Biochemist: A histidine sits among leucines and alanines on a helix of our target, a haloacid dehalogenase superfamily hydrolase from Termititenax. What does that surface want from an 88-residue minibinder?

The target sequence is: MPLNLTAKKLFLFDFDGTLVNTAAGILSSINYTREHYGLPALDFKQARQHIGTGRGNLLDGILIEKPGIDRAAATLLFQEHHDTHMYEQIRFYPGLAVFLQRLRAAQKLLGIVSNKQRHLLVQILEHLKSPVAFDLIIGADTLPERKPSALPLLHACATLKTPPDQAVMFGDSIYDVLAGQNAGILTIGCAWGFQGAEPFRSNPPDWVIENIQEIII

The starting binder is: LTATVEIWQGNKRFYVVVLEIDGEPQNFVAKVKKPGDKTATNVGFSTDKKGDFNPDVKAKLTFIDDDTVEIKIKDKDGTLTLTFKRVQ

Predicted starting complex, target first:
Amino acid sequence: MPLNLTAKKLFLFDFDGTLVNTAAGILSSINYTREHYGLPALDFKQARQHIGTGRGNLLDGILIEKPGIDRAAATLLFQEHHDTHMYEQIRFYPGLAVFLQRLRAAQKLLGIVSNKQRHLLVQILEHLKSPVAFDLIIGADTLPERKPSALPLLHACATLKTPPDQAVMFGDSIYDVLAGQNAGILTIGCAWGFQGAEPFRSNPPDWVIENIQEIII
Amino acid sequence: LTATVEIWQGNKRFYVVVLEIDGEPQNFVAKVKKPGDKTATNVGFSTDKKGDFNPDVKAKLTFIDDDTVEIKIKDKDGTLTLTFKRVQ
Repeated sequence: MPLNLTAKKLFLFDFDGTLVNTAAGILSSINYTREHYGLPALDFKQARQHIGTGRGNLLDGILIEKPGIDRAAATLLFQEHHDTHMYEQIRFYPGLAVFLQRLRAAQKLLGIVSNKQRHLLVQILEHLKSPVAFDLIIGADTLPERKPSALPLLHACATLKTPPDQAVMFGDSIYDVLAGQNAGILTIGCAWGFQGAEPFRSNPPDWVIENIQEIII
Repeated sequence: LTATVEIWQGNKRFYVVVLEIDGEPQNFVAKVKKPGDKTATNVGFSTDKKGDFNPDVKAKLTFIDDDTVEIKIKDKDGTLTLTFKRVQ
């Protein structure tokens, strides 16, 4: 059944696994880092649970076999590799580019709220020649707190002068669901993301959609 | 001489949001740490329309009484204290 969001004014999106499929580049850098520390490569199925948790949590998860290593050095190694490899097979998920254009045509406000560093979000959007400019981009390093904190979502609402009951949050992970709930913002789980519908079983969002065409604006 | 201050409710706590001071847009968001606290501390503050966080600026909002709020803003140059009365 289609979900009618015509009355909403602010549309907030996670990035990785929601708007843009960034899995190949992230997995490449995961395995580059693991190889440096003598660990076998992970496939996507093994790695996906760590993606979207933020840089520090990601490294802890993918290097769990080596608890005594210098996490700061590992972070730099990952970051340097990822800065040059993040564009591998990168694309908007099906229908998302058109959906963003329709939202802009309907004069809706658009924001990104991601646990990825902000400059990477900007660079990827430029690389993909995004069909729209976002009114606000919040990365992991933009504010003192990140998802699942309510702060990034409430900050977006305050900056764009839109109260939470006029906003909606789209995301593919439990962090998106928790952040939206903590902020009092309607949450939409995007089951096309890295973990499918699995994150939504134990902590359900207000709605789960399998494709973006389920949304009426 | 005016400010727009709103209370926004999340699942587990309230937030105090300052949207405007004397005609200038703000995006100050502060959380109330415990039920009944008269003080909210900033968790996000920006001085521009793009929402860029300025870590050199700290803000604290204190409810003096039901009709009066004090906003303390501190940066590298000093502290500015503003007091607002509810107009209704």

Structural biologist: Every structure and every effect on binding here comes from computation, with nothing measured. The histidine is target H155, which initially hydrogen-bonds to the backbone of binder G51. Binder V29 rests on target L151 and L154, while binder W8 reaches from that helix to the target's loop prolines, P163 and P164.

Biochemist: What does V18I do in the binder's second strand?

Structural biologist: It ranks better and is kept. Valine has no consistent contact, whereas the longer isoleucine reaches target A158. The binder also shifts, moving its W8 off the helix toward target K161 and T162, so the benefit may not be purely local.

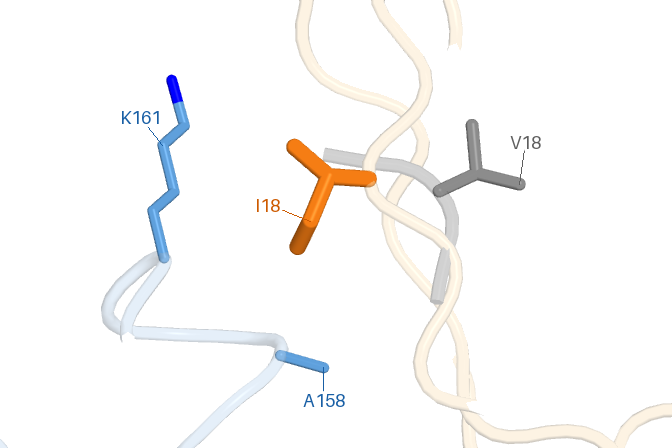
V18I is shown near target A158 and K161, with the old binder overlaid on the new pose, the old side chain gray, the new one orange and target residues blue. Each close-up shows one of several predicted models, with close polar atoms joined by dashes; the description keeps to bonds found in a majority of the models.

Biochemist: And G44A, in the fourth strand?

Structural biologist: Predicted affinity decreases, so glycine stays. Glycine only grazes target L151 and H155, and alanine settles against H155. However, the binder moves, its W8 returns to the helix, and its N11 loses a hydrogen bond to target N182, which may outweigh the added packing.

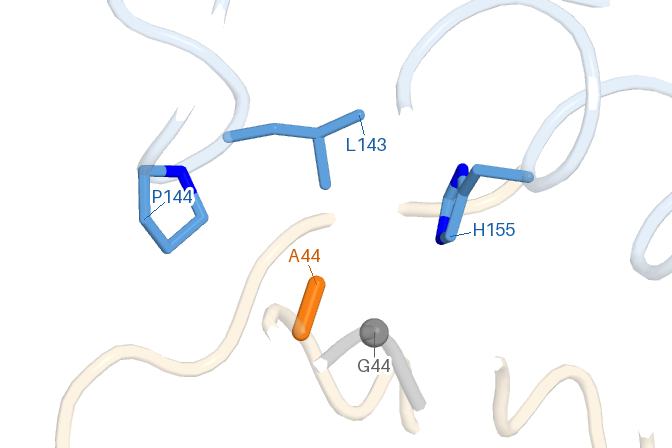
G44A is shown with target L143, P144 and H155.

Biochemist: How does the loop change N11H fare?

Structural biologist: It underperforms the best design so far in silico. Asparagine hydrogen-bonds to the backbone of target N182, while histidine bonds to Q181 instead. The pose changes and binder F14 leaves target A150, so the cost may lie in that rearrangement.

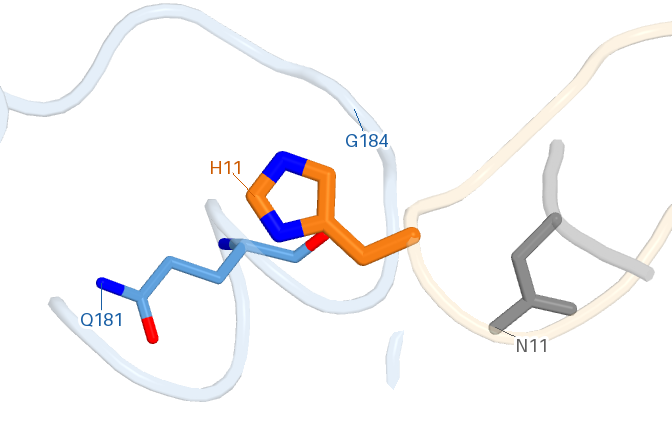
N11H is shown with target Q181 and G184, the old binder overlaid on the new pose.

Biochemist: What about W8Y, in the first strand?

Structural biologist: That is predicted to stabilize the complex, and it carries forward. Tryptophan spans target K161 through P164, while tyrosine covers just the prolines, which make good partners for aromatic rings. Binder V16 gains contact with target C157, suggesting that the smaller ring lets the neighboring strand settle in.

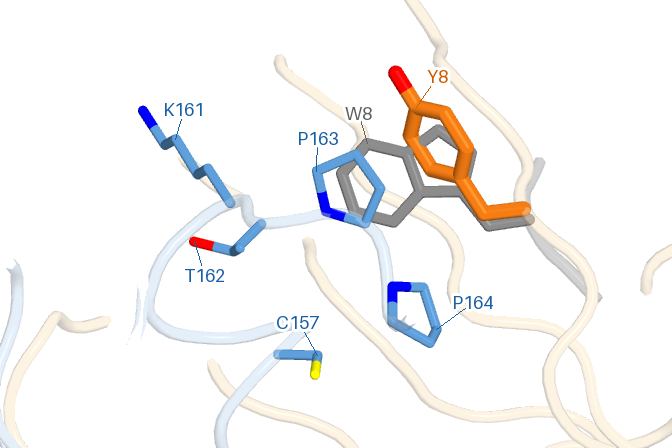
W8Y is shown with target C157, K161, T162, P163 and P164.

Biochemist: Suppose N11Y comes together with F14R in the second strand?

Structural biologist: The pair ranks far worse. It replaces an asparagine bonded to the target backbone at Q181 and A183, and a phenylalanine lying on target A150 and L154. No reliable binding arrangement emerges, so the new contacts are unknown, and neither change can be blamed alone.

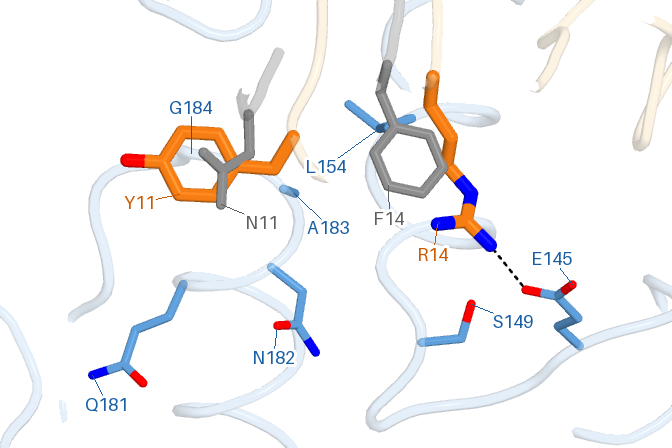
N11Y and F14R are shown with target E145, S149, L154 and Q181 through G184.

Biochemist: What happens with G51Q, in another binder loop?

Structural biologist: It is expected to hurt. Glutamine touches target L136, but glycine's backbone hydrogen bond to target H155 disappears, as does a salt bridge between binder E20 and target K161. Glycine's flexibility may be what lets this loop meet the histidine.

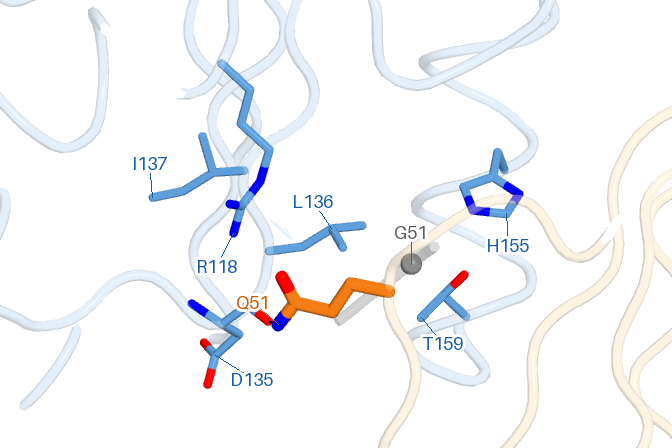
G51Q is shown with target residues including L136, H155 and T159.

Biochemist: And V29A, in the third strand?

Structural biologist: Predicted affinity decreases sharply. Valine nestles against target L151, L154 and H155, and the alanine variant cannot be placed with confidence. Losing two methyl groups probably leaves a hollow in the middle of the hydrophobic interface.

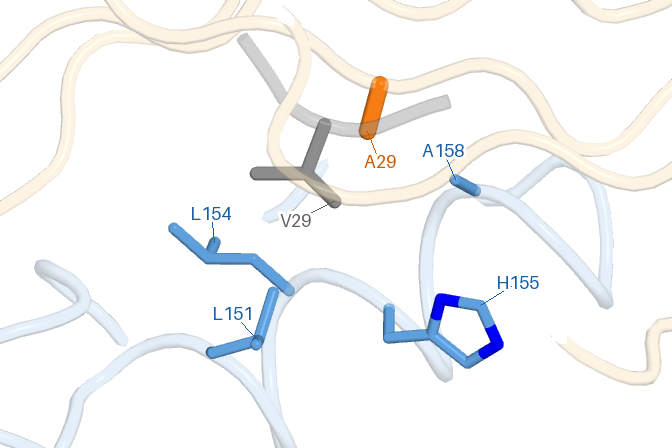
V29A is overlaid on the earlier design's pose, with target L151, L154, H155 and A158.

Biochemist: What does G44A do now that the binder carries W8Y?

Structural biologist: This time it ranks better and is retained. Alanine again turns a glancing touch into packing against target H155, but now binder S46 also gains a hydrogen bond to target T159. Although binder E20 loses its salt bridge, the methyl group apparently suits the way the tyrosine-bearing binder sits. A change's value can depend on the rest of the design.

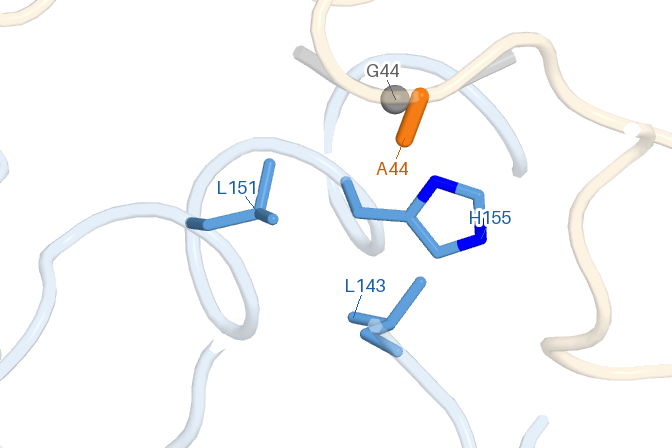
G44A is shown with target L143, L151 and H155.

Biochemist: How about G10A in the loop, paired with F14D?

Structural biologist: Together they outperform the best design so far in silico, and both stay. Alanine rests on target L154, which glycine only brushed. Aspartate keeps phenylalanine's contact with L154 but gives up target A150. Extra packing on the leucine is a plausible benefit, though the two contributions cannot be separated.

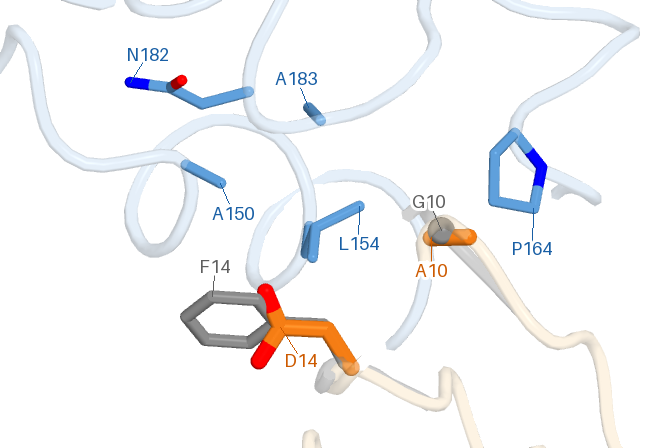
G10A and F14D are shown with target A150, L154, P164, N182 and A183.

Biochemist: What comes of V43F, in the fourth strand?

Structural biologist: It is predicted to destabilize the complex. Either side chain contacts target L151, but with phenylalanine, binder A44 leaves target H155 and binder S46 loses its hydrogen bond to target T159. The ring may prop the strand away from the helix.

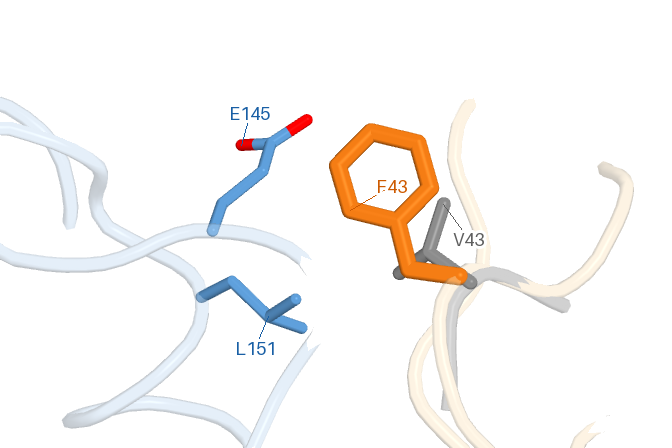
V43F is shown with target E145 and L151.

Biochemist: And V16Y, in the second strand?

Structural biologist: That ranks far worse. Valine fits among target L154, C157, A158 and P164, whereas tyrosine yields no trustworthy pose. The space between helix and loop is probably too tight for a large ring.

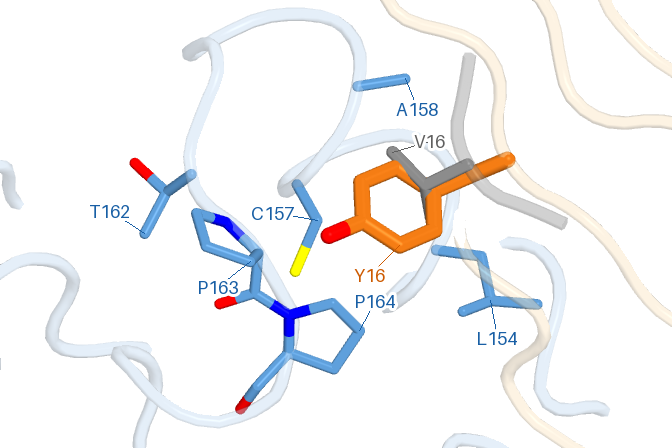
V16Y is shown with target L154, C157, A158 and T162 through P164.

Biochemist: What if V43A and A44L come together?

Structural biologist: Predicted affinity decreases. Leucine reaches beyond target H155 to L143, P144 and L151, but the shortened binder residue 43 nearly loses L151, and binder V29 loses H155. Lost valine packing, crowding by leucine, or both could be responsible.

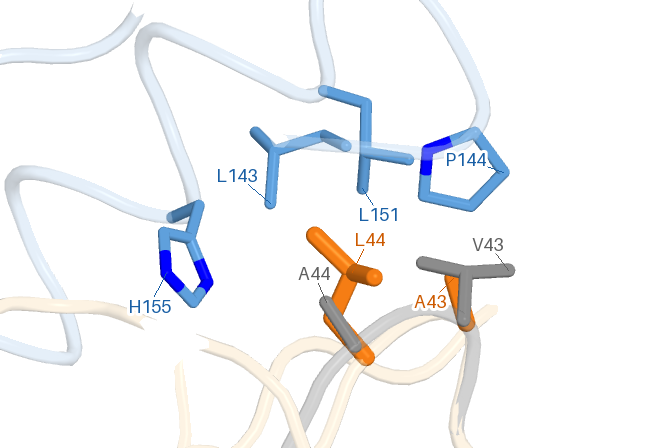
V43A and A44L are shown with target L143, P144, L151 and H155.

Biochemist: How does I18T compare?

Structural biologist: It underperforms by a wide margin in silico. Threonine keeps isoleucine's contact with target K161 and adds A158, while K161 trades packing with binder P25 for a salt bridge with binder E20. Those contacts don't explain so large a drop, though partly burying a hydroxyl could be costly.

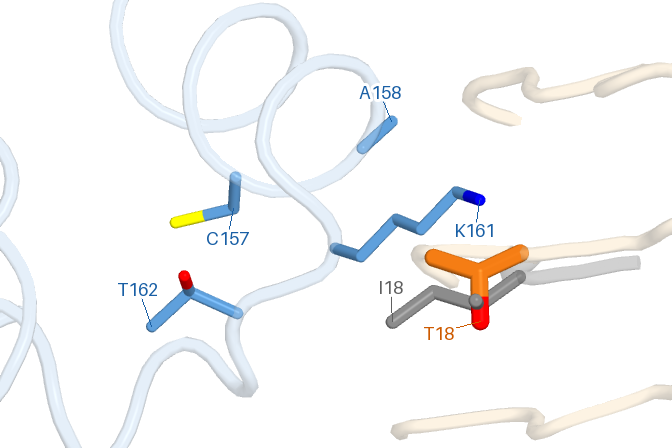
I18T is shown with target C157, A158, K161 and T162.

Biochemist: What about reversing a loop charge with K49E?

Structural biologist: It is expected to hurt. Lysine has no lasting contact, and glutamate only skims target D135, L136, T159 and K161. Binder A44 and D52 both lose their hold on target H155, perhaps because repulsion from D135 disturbs the loop.

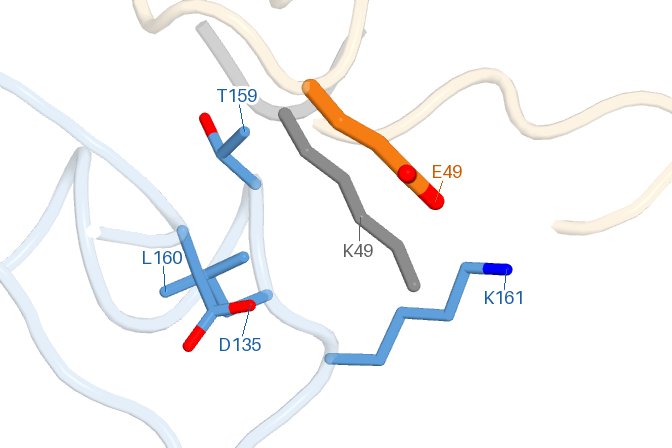
K49E is shown with target D135, T159, L160 and K161.

Biochemist: And Y8A combined with the loop change N27K?

Structural biologist: That variant ranks far worse, with no dependable model of the complex. It removes both the ring lying on the target prolines and the asparagine that hydrogen-bonds to the backbone of target A158. Either loss could matter.

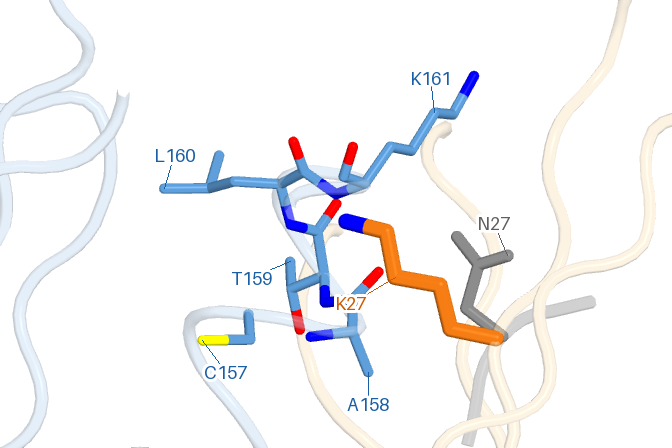
N27K is shown with target C157 through K161, the variant overlaid on the earlier design's pose.

Biochemist: What does Y8A do alone?

Structural biologist: It is predicted to destabilize the complex greatly. Alanine still touches target P163 but no longer P164, and binder P25, S46 and D52 lose contacts too. The ring thus seems to steady the wider interface. Its removal suffices for a large drop, leaving the effect of N27K unresolved.

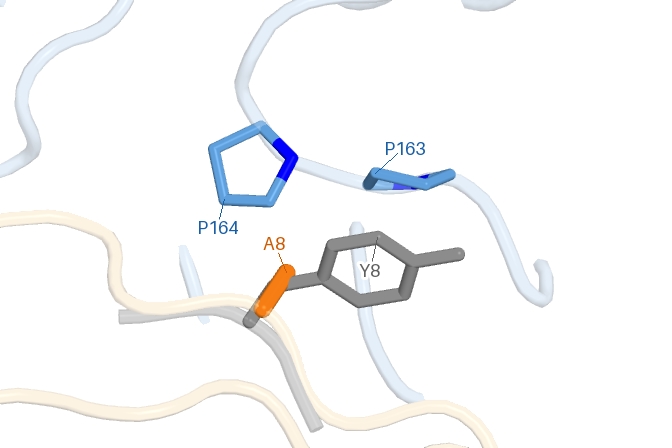
Y8A is shown with target P163 and P164.

Biochemist: And F28L, in the third strand?

Structural biologist: It ranks worse. Both side chains only graze target A158, so local contacts offer little explanation, although the backbone of binder D52 loses its hydrogen bond to target H155.

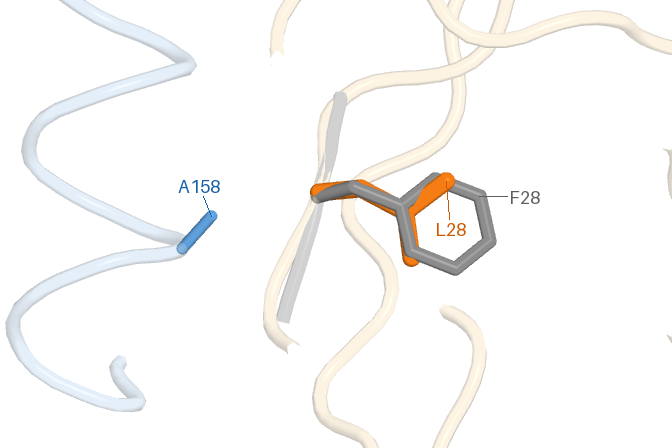
F28L is shown with target A158.

Biochemist: Which design comes out best overall?

Structural biologist: The one carrying V18I, W8Y, G44A, G10A and F14D, which ranks far better than the start and has a confidently predicted interface.

Its sequence is: LTATVEIYQANKRDYVVILEIDGEPQNFVAKVKKPGDKTATNVAFSTDKKGDFNPDVKAKLTFIDDDTVEIKIKDKDGTLTLTFKRVQ

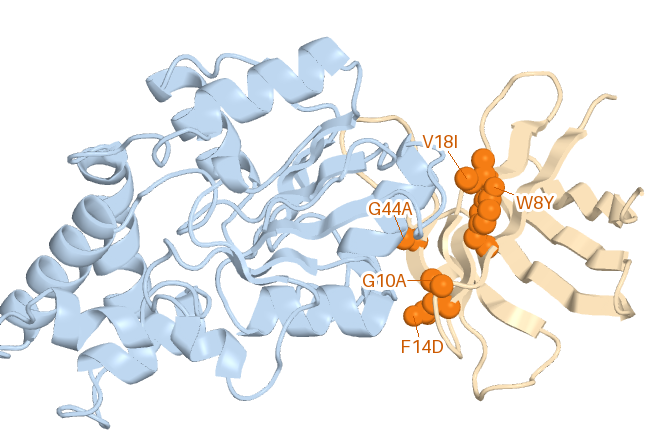
The whole final complex is shown with the target pale blue, the binder pale orange and side chains that differ from the start as orange spheres.

Biochemist: So what does this target want from a binder?

Structural biologist: The predictions favor compact hydrophobic side chains against the target helix from L151 to A158, namely valines at binder positions 16, 29 and 43. Beside them, they favor isoleucine at 18 against target K161, and an aromatic ring at 8 over the target prolines, preferably tyrosine. With that tyrosine present, alanine at 44 suits target H155. Binder A10 and D14, both against target L154, are supported only as a pair.

Around this core, the modelled hydrogen bonds join binder N11 and N27 to the target backbone, binder S46 to target T159, and the backbones of binder G51 and D52 to target H155. The predictions argue for keeping binder N11, F28, K49 and G51, and against large rings at 16 or 43, alanine at 8 or 29, and polar threonine at 18.